# Nanobody mutations at a modelled interface with peptide deformylase

The target was peptide deformylase from an unclassified member of Candidatus Omnitrophota.

Target sequence: MSSLSIRTFPDPILRKVCTPVRRIDRSTKAFIDRLIETLYRQPGGIGIAAPQVGVCKRIAIVDLSSKEPSAQRLVLINPVILKGEGHRLFREGCMSLSDYTANVHRHEKVHVKWLGLDKQNHELSANGIEAICIQHEIDHLNGILFVDRVASLKTDVFRRRRYL

Starting nanobody sequence: QVQLQESGGGLVQPGGSLRLSCAASGLTYSIFMASWYRQAPGKERELVATTYIALNFNQYADSVKGRFTISRDNAKNTVSLQMNSLKPEDTAVYYCNLRAHRYYEIREYWGQGTQVTVSS

This is the structural model for those sequences.
Amino acid sequence: MSSLSIRTFPDPILRKVCTPVRRIDRSTKAFIDRLIETLYRQPGGIGIAAPQVGVCKRIAIVDLSSKEPSAQRLVLINPVILKGEGHRLFREGCMSLSDYTANVHRHEKVHVKWLGLDKQNHELSANGIEAICIQHEIDHLNGILFVDRVASLKTDVFRRRRYL
Amino acid sequence: QVQLQESGGGLVQPGGSLRLSCAASGLTYSIFMASWYRQAPGKERELVATTYIALNFNQYADSVKGRFTISRDNAKNTVSLQMNSLKPEDTAVYYCNLRAHRYYEIREYWGQGTQVTVSS
Repeated sequence: MSSLSIRTFPDPILRKVCTPVRRIDRSTKAFIDRLIETLYRQPGGIGIAAPQVGVCKRIAIVDLSSKEPSAQRLVLINPVILKGEGHRLFREGCMSLSDYTANVHRHEKVHVKWLGLDKQNHELSANGIEAICIQHEIDHLNGILFVDRVASLKTDVFRRRRYL
Repeated sequence: QVQLQESGGGLVQPGGSLRLSCAASGLTYSIFMASWYRQAPGKERELVATTYIALNFNQYADSVKGRFTISRDNAKNTVSLQMNSLKPEDTAVYYCNLRAHRYYEIREYWGQGTQVTVSS
């Protein structure tokens, strides 16, 4: 069973706006299985988006089970945030940008709609870490990295070391 | 209303230099990425240079590396492209592109373009 390789900044795929999935066929389901496996190989990983493994399709996984064992895995196909409520700063990192963490502007709650593997539309009102992870992963599908949303360039981006 | 004012284009001989500038006015969003694109007649628009504001990191197309330099003046809210050692192949309309956010909204702004012509 092979996992997919993580693409890292400044790989240009991380800045592309990804294309919708038109059809959930066998190849799409096989890719999603590999994407899930890739997430599970990351210690403490709770989300991953398709462009992070070199595939510019609107597919993301959110799975908090490593932190909240009762959490349900979300397989988000063509997700859309319909509404955001509240505001908080949250300290984020990303496997595609491992040199940095940052305090990032996020909604506290989001209402999200997506296409499921069952080819049905699903909706969820999410809060807490789940809401933050959903926003983070949907940003990847739009070519947005968490450092794009920092509150202050001077005080809210934390650099560990250079990987040139 | 957001306006991008591009300047610095013109006619120059091969080997010459030009400096393009892009000034933004009316912008209430925080710019996080600025880029220069170019489009030659009959060709698709291509990315030339990008600056990533929060990371203080610049990236260039292979065709312009070592010759072009993107820079930013935060005090004047301007982005510049210094173009040295110009070649006829650099002839194109050059466009400024800014990406900005306000909380959760992402906006993209384009300039109208400035012509650069490299010819003897």

All structures and binding outcomes described here were predicted computationally, not measured.

## Y52L, L55F and I106S

Together, the binder mutations Y52L, L55F and I106S (numbered sequentially along the chain) were predicted to weaken binding greatly. In the starting design, CDR2 residue Y52 lay against target F9 and R15, L55 against target F9, Y100 and V147, and CDR3 residue I106 against target I144. The mutant could not be placed reliably, and no single mutation could be blamed.

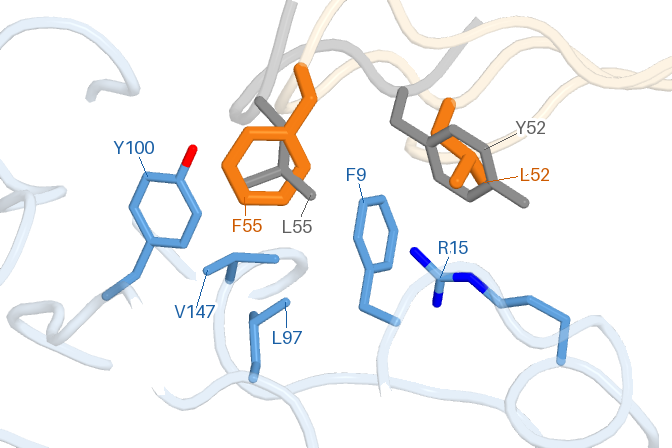
L55F and Y52L near target F9, R15, Y100 and V147, with old side chains gray, new ones orange and target residues blue. In every panel, a dashed line is a polar contact in that particular model; some don't hold up in repeat predictions, and the text doesn't count them.

## I53V

I53V, in CDR2, was predicted to be tolerated. Valine kept isoleucine's contact with target L153, suggesting that the extra carbon was dispensable. The starting design remained the running best.

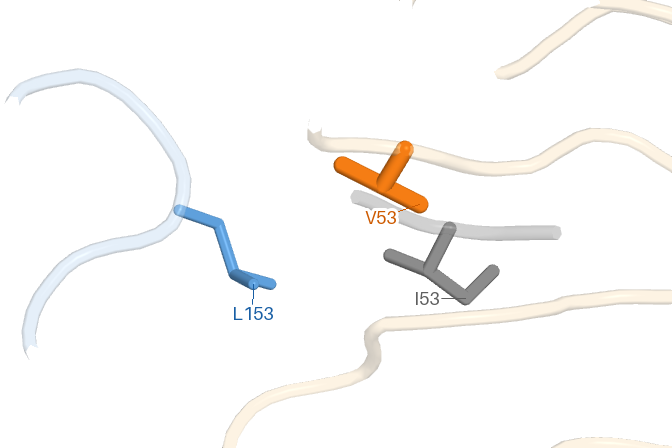
I53V beside target L153.

## F32L, L55R and F57G

With F32L, L55R and F57G, the modelled interface deteriorated sharply. Binder F32, in CDR1, had rested on target D148, while L55 and F57 shared target F9. No convincing complex emerged. Losing two rings and placing a charge in a nonpolar patch could each have contributed.

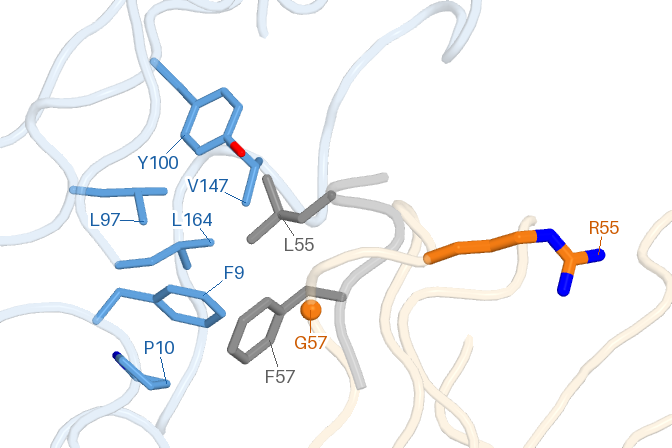
L55R and F57G, overlaid on the earlier pose, near target F9, P10, Y100 and V147.

## L55R, Y104D and I106D

The mutant carrying L55R, Y104D and I106D came out far behind in the prediction. It had no dependable binding mode. Charges replaced the aliphatic side chains facing target V147 and I144, as well as the CDR3 tyrosine lying on target R106 and H107. Burying charges is costly, although their separate effects were unresolved.

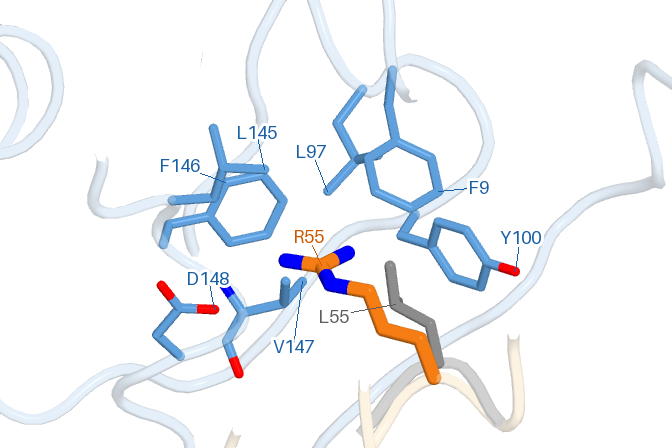
L55R, overlaid on the earlier pose, near target F9, Y100 and V147.

## Y104R

Y104R alone was predicted to be severely damaging. The tyrosine had leaned on target R106 and H107, and the mutant's placement was uncertain. Arginine plausibly met repulsion from target R106 and nearby R149.

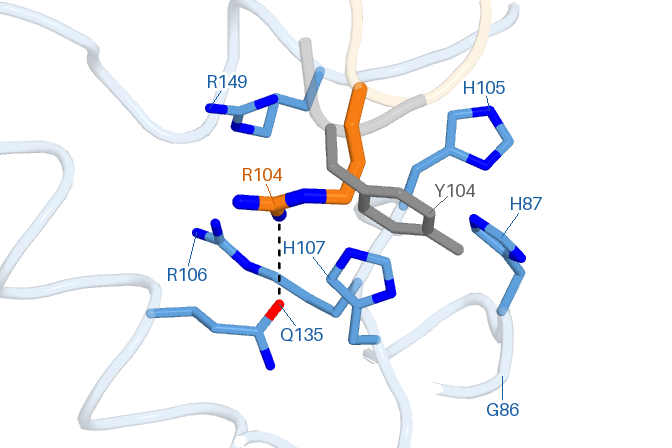
Y104R among target H105, R106, H107 and R149.

## F57D

F57D, in CDR2, was far inferior by the score. Phenylalanine had covered target F9 and P10, whereas aspartate gave no credible bound arrangement. A short carboxylate was probably a poor partner for these two nonpolar rings.

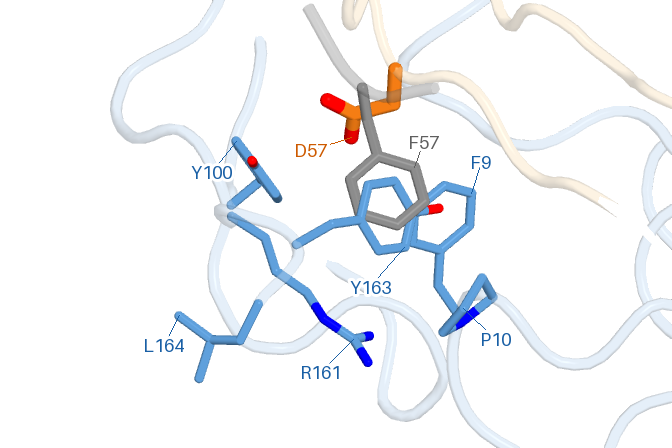
F57D near target F9 and P10.

## F57Y

With F57Y, predicted binding was essentially unchanged. Tyrosine retained the packing against target F9 and P10, and its hydroxyl brought no evident benefit. The mutation was not carried forward.

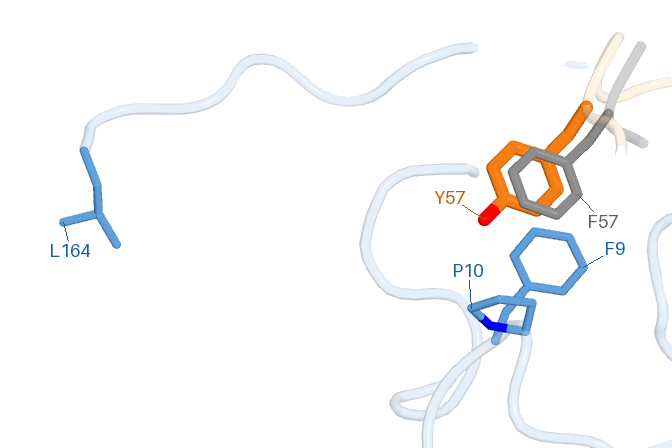
F57Y beside target F9, P10 and L164.

## F32Y

F32Y was predicted to weaken binding. The original ring had contacted target D148, but the mutant could not be positioned with confidence. The added hydroxyl may have been difficult to accommodate, although the contacts did not establish why.

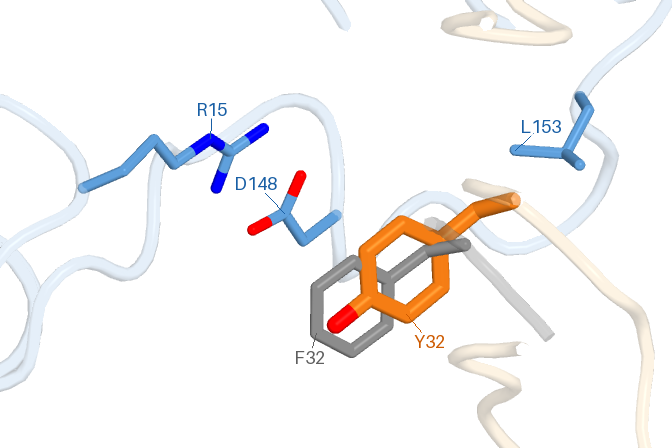
F32Y near target R15, D148 and L153.

## Y52L, A54I and Y103G

The combination of Y52L, A54I and Y103G came out behind in the prediction. Binder Y52 had touched target F9 and R15, A54 had only grazed target V147, V150, L153 and V157, and the Y103 backbone had hydrogen-bonded to target R149. Without a reliable complex, lost packing, crowding at position 54 and a more flexible CDR3 all remained possible causes.

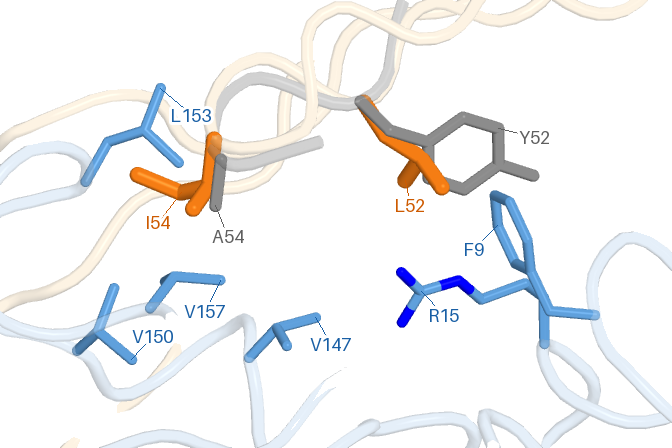
A54I and Y52L near target F9, R15, V147, V150, L153 and V157.

## H101Y

H101Y, in CDR3, came out level in the prediction. Tyrosine preserved the hydrogen bond to the target D148 backbone and the packing on R149, and also packed against D148. Elsewhere, binder F32 reached target I144, A54 reached target V147, and R99 hydrogen-bonded to the target R15 backbone, while Y104 lost contact with target R106. The additions brought no net advantage, and histidine was kept.

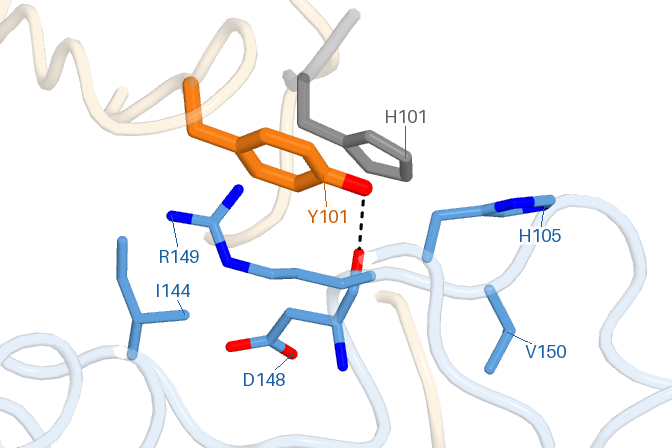
H101Y near target D148, R149 and V150.

## A54G

With A54G, the modelled interface deteriorated. Alanine had made only glancing contact with the target's nonpolar patch around V147, yet its replacement left the binding mode uncertain. The methyl group may have filled a small space, or glycine may have loosened CDR2.

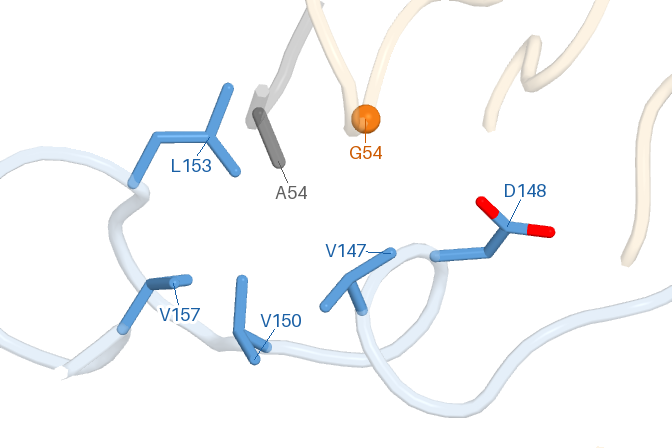
A54G facing target V147, V150, L153 and V157.

## F57W

F57W was predicted to be tolerated, without displacing the running best. Tryptophan kept the contact with target F9 but lost that with P10. Alongside F57Y and F57D, this suggested that an aromatic face against target F9 mattered more than the particular ring.

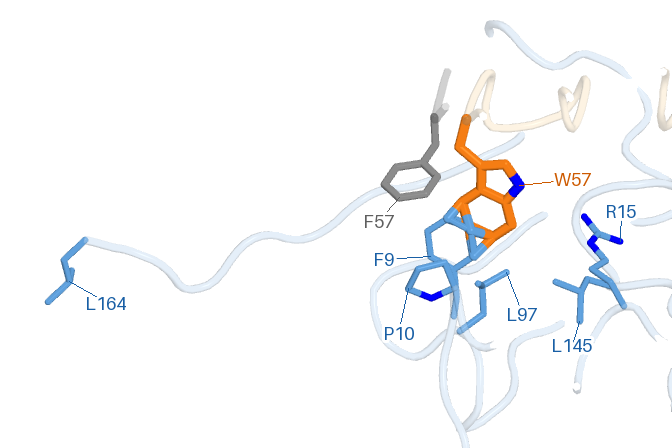
F57W near target F9, P10 and R15.

## F32Y, I53V and L55S

Combining F32Y, I53V and L55S was predicted to be highly damaging. No trustworthy placement was found. Alone, F32Y had been less harmful and I53V neutral, so the further decline may have reflected serine's inability to replace leucine against target F9, Y100 and V147. L55S was not tested separately, however.

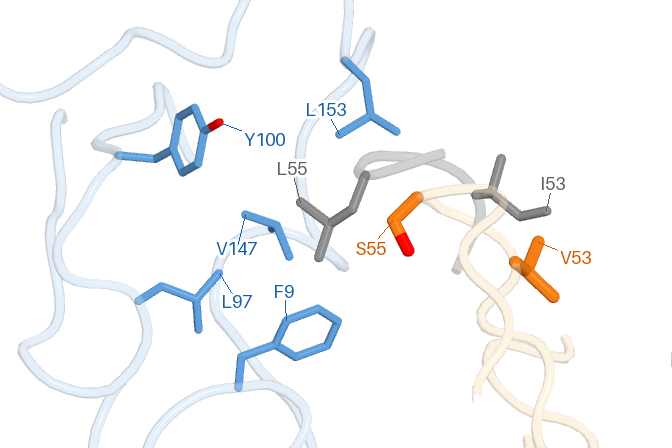
L55S and I53V near target F9, Y100, V147 and L153.

## Y104V

Y104V was predicted to strengthen binding, and this mutant replaced the starting design as the running best. Valine kept the contacts with target R106 and H107, added target H105, and hydrogen-bonded through its backbone to target R149. Binder H101 also gained a hydrogen bond to the target V150 backbone, and Y103 met target H105. A compact, uncharged residue apparently let CDR3 settle more closely against a surface where arginine had fared badly.

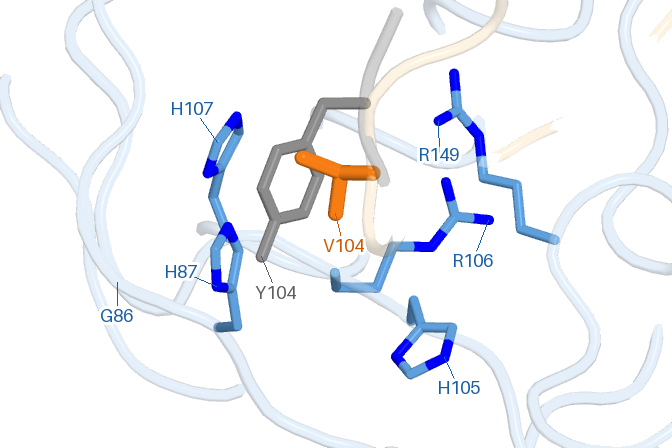
Y104V among target H105, R106, H107 and R149.

## Y52T

Adding Y52T to the Y104V mutant improved the modelled interface, and the mutation was retained. In this background, tyrosine had packed only against target F9. Threonine maintained that contact and hydrogen-bonded to target R15, probably because its shorter side chain placed a hydroxyl suitably. Binder M33 and A54 gained packing on target R15 and V147, respectively, and binder R99 no longer sat close to the like-charged R15.

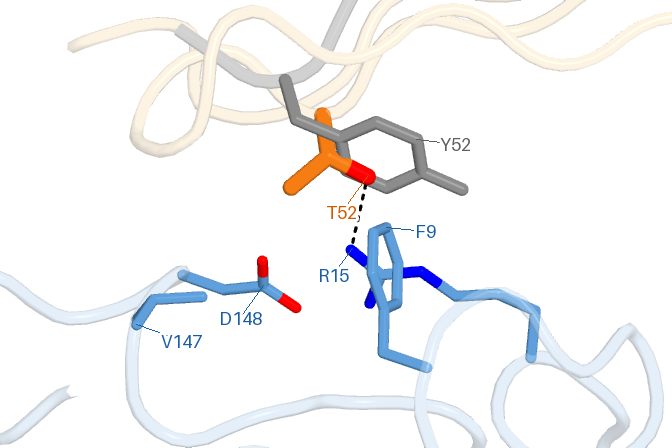
Y52T near target F9, R15, V147 and D148.

## M33N, I53V and Y103L

The mutant adding M33N, I53V and Y103L came out ahead in the prediction and became the running best. In CDR1, N33 only brushed target R15, where methionine had packed. V53 remained marginal to target L153, and L103 preserved tyrosine's contacts with target H87 and H105. Binder R99 gained a hydrogen bond to the target G143 backbone but again approached R15, while H101 lost its bond to target V150. These mixed changes did not clearly explain the gain or single out one mutation.

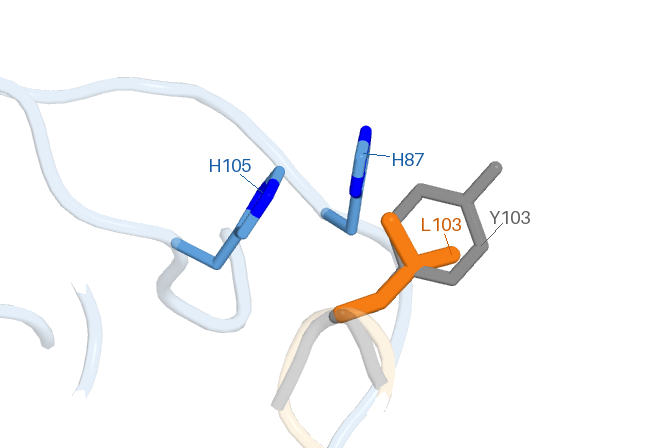
Y103L beside target H87 and H105.

## I106M

I106M was inferior to the running best by the score and was not kept. Both side chains lay against target I144 and R149, so the contacts did not account for the decline. The more rigid, branched isoleucine may have fitted better.

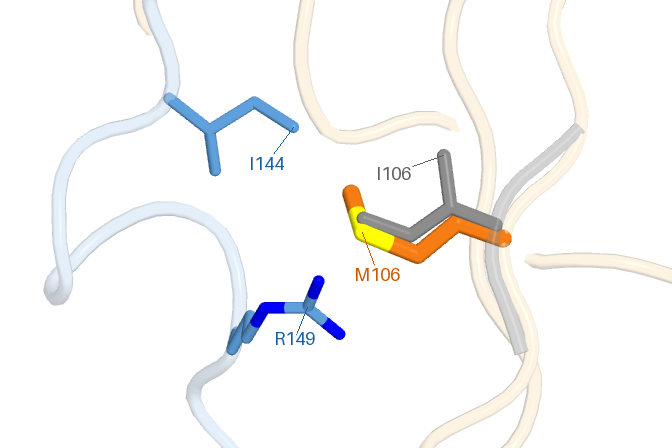
I106M beside target I144 and R149.

## F32M, N33E and F57L

F32M, N33E and F57L together were predicted to weaken binding substantially, leaving the running best unchanged. Binder M32 kept target D148 and added I144, E33 packed against target R15 and formed a salt bridge with it, and Q59 reached target F9. Binder L57 retained target F9 but lost P10. Removing two aromatic rings may have outweighed the new contacts, although no mutation was isolated.

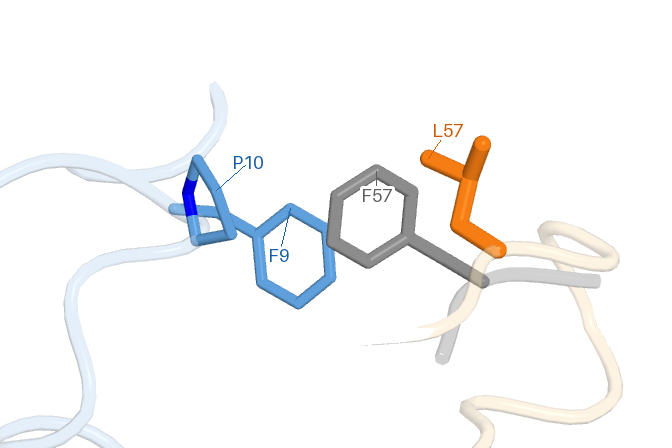
F57L near target F9 and P10.

## Final design

The best design overall carried M33N, Y52T, I53V, Y103L and Y104V. It came out far ahead of the starting design in the prediction, and its interface was modelled with moderate confidence.

Final nanobody sequence: QVQLQESGGGLVQPGGSLRLSCAASGLTYSIFNASWYRQAPGKERELVATTTVALNFNQYADSVKGRFTISRDNAKNTVSLQMNSLKPEDTAVYYCNLRAHRLVEIREYWGQGTQVTVSS

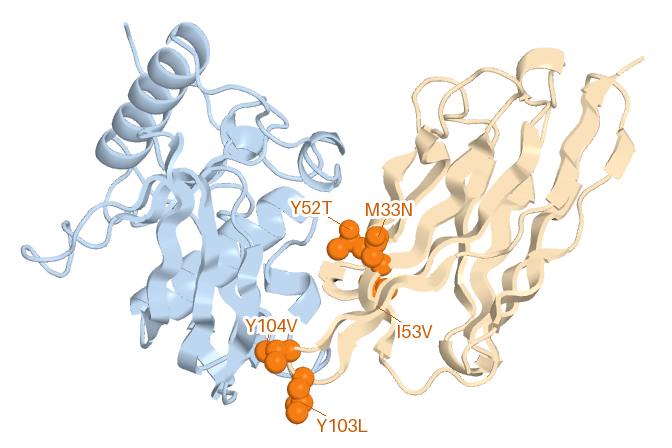
The final complex, with the target pale blue, the binder pale orange and side chains that differ from the start shown as orange spheres.

## What the predictions favored

In CDR2, the predictions favored nonpolar coverage of target F9, P10, Y100 and V147. Binder position 57 accepted phenylalanine, tyrosine or tryptophan, position 54 preferred alanine to glycine, and position 53 took isoleucine or valine. Leucine appeared important at 55, although it was replaced only in combinations. Threonine at 52 combined packing on target F9 with a hydrogen bond to R15.

In CDR3, the favored design placed branched aliphatic residues at 103, 104 and 106 against target H87, H105 to H107, I144 and R149, with single mutations supporting binder V104 and I106. Histidine and tyrosine served about equally at 101. In CDR1, phenylalanine was preferred at 32, against target D148.

The predictions disfavored aspartate at binder position 57, arginine at 104, glycine at 54, tyrosine at 32 and methionine at 106, along with every combination that removed L55. Additional contacts, even a salt bridge, did not ensure stronger predicted binding.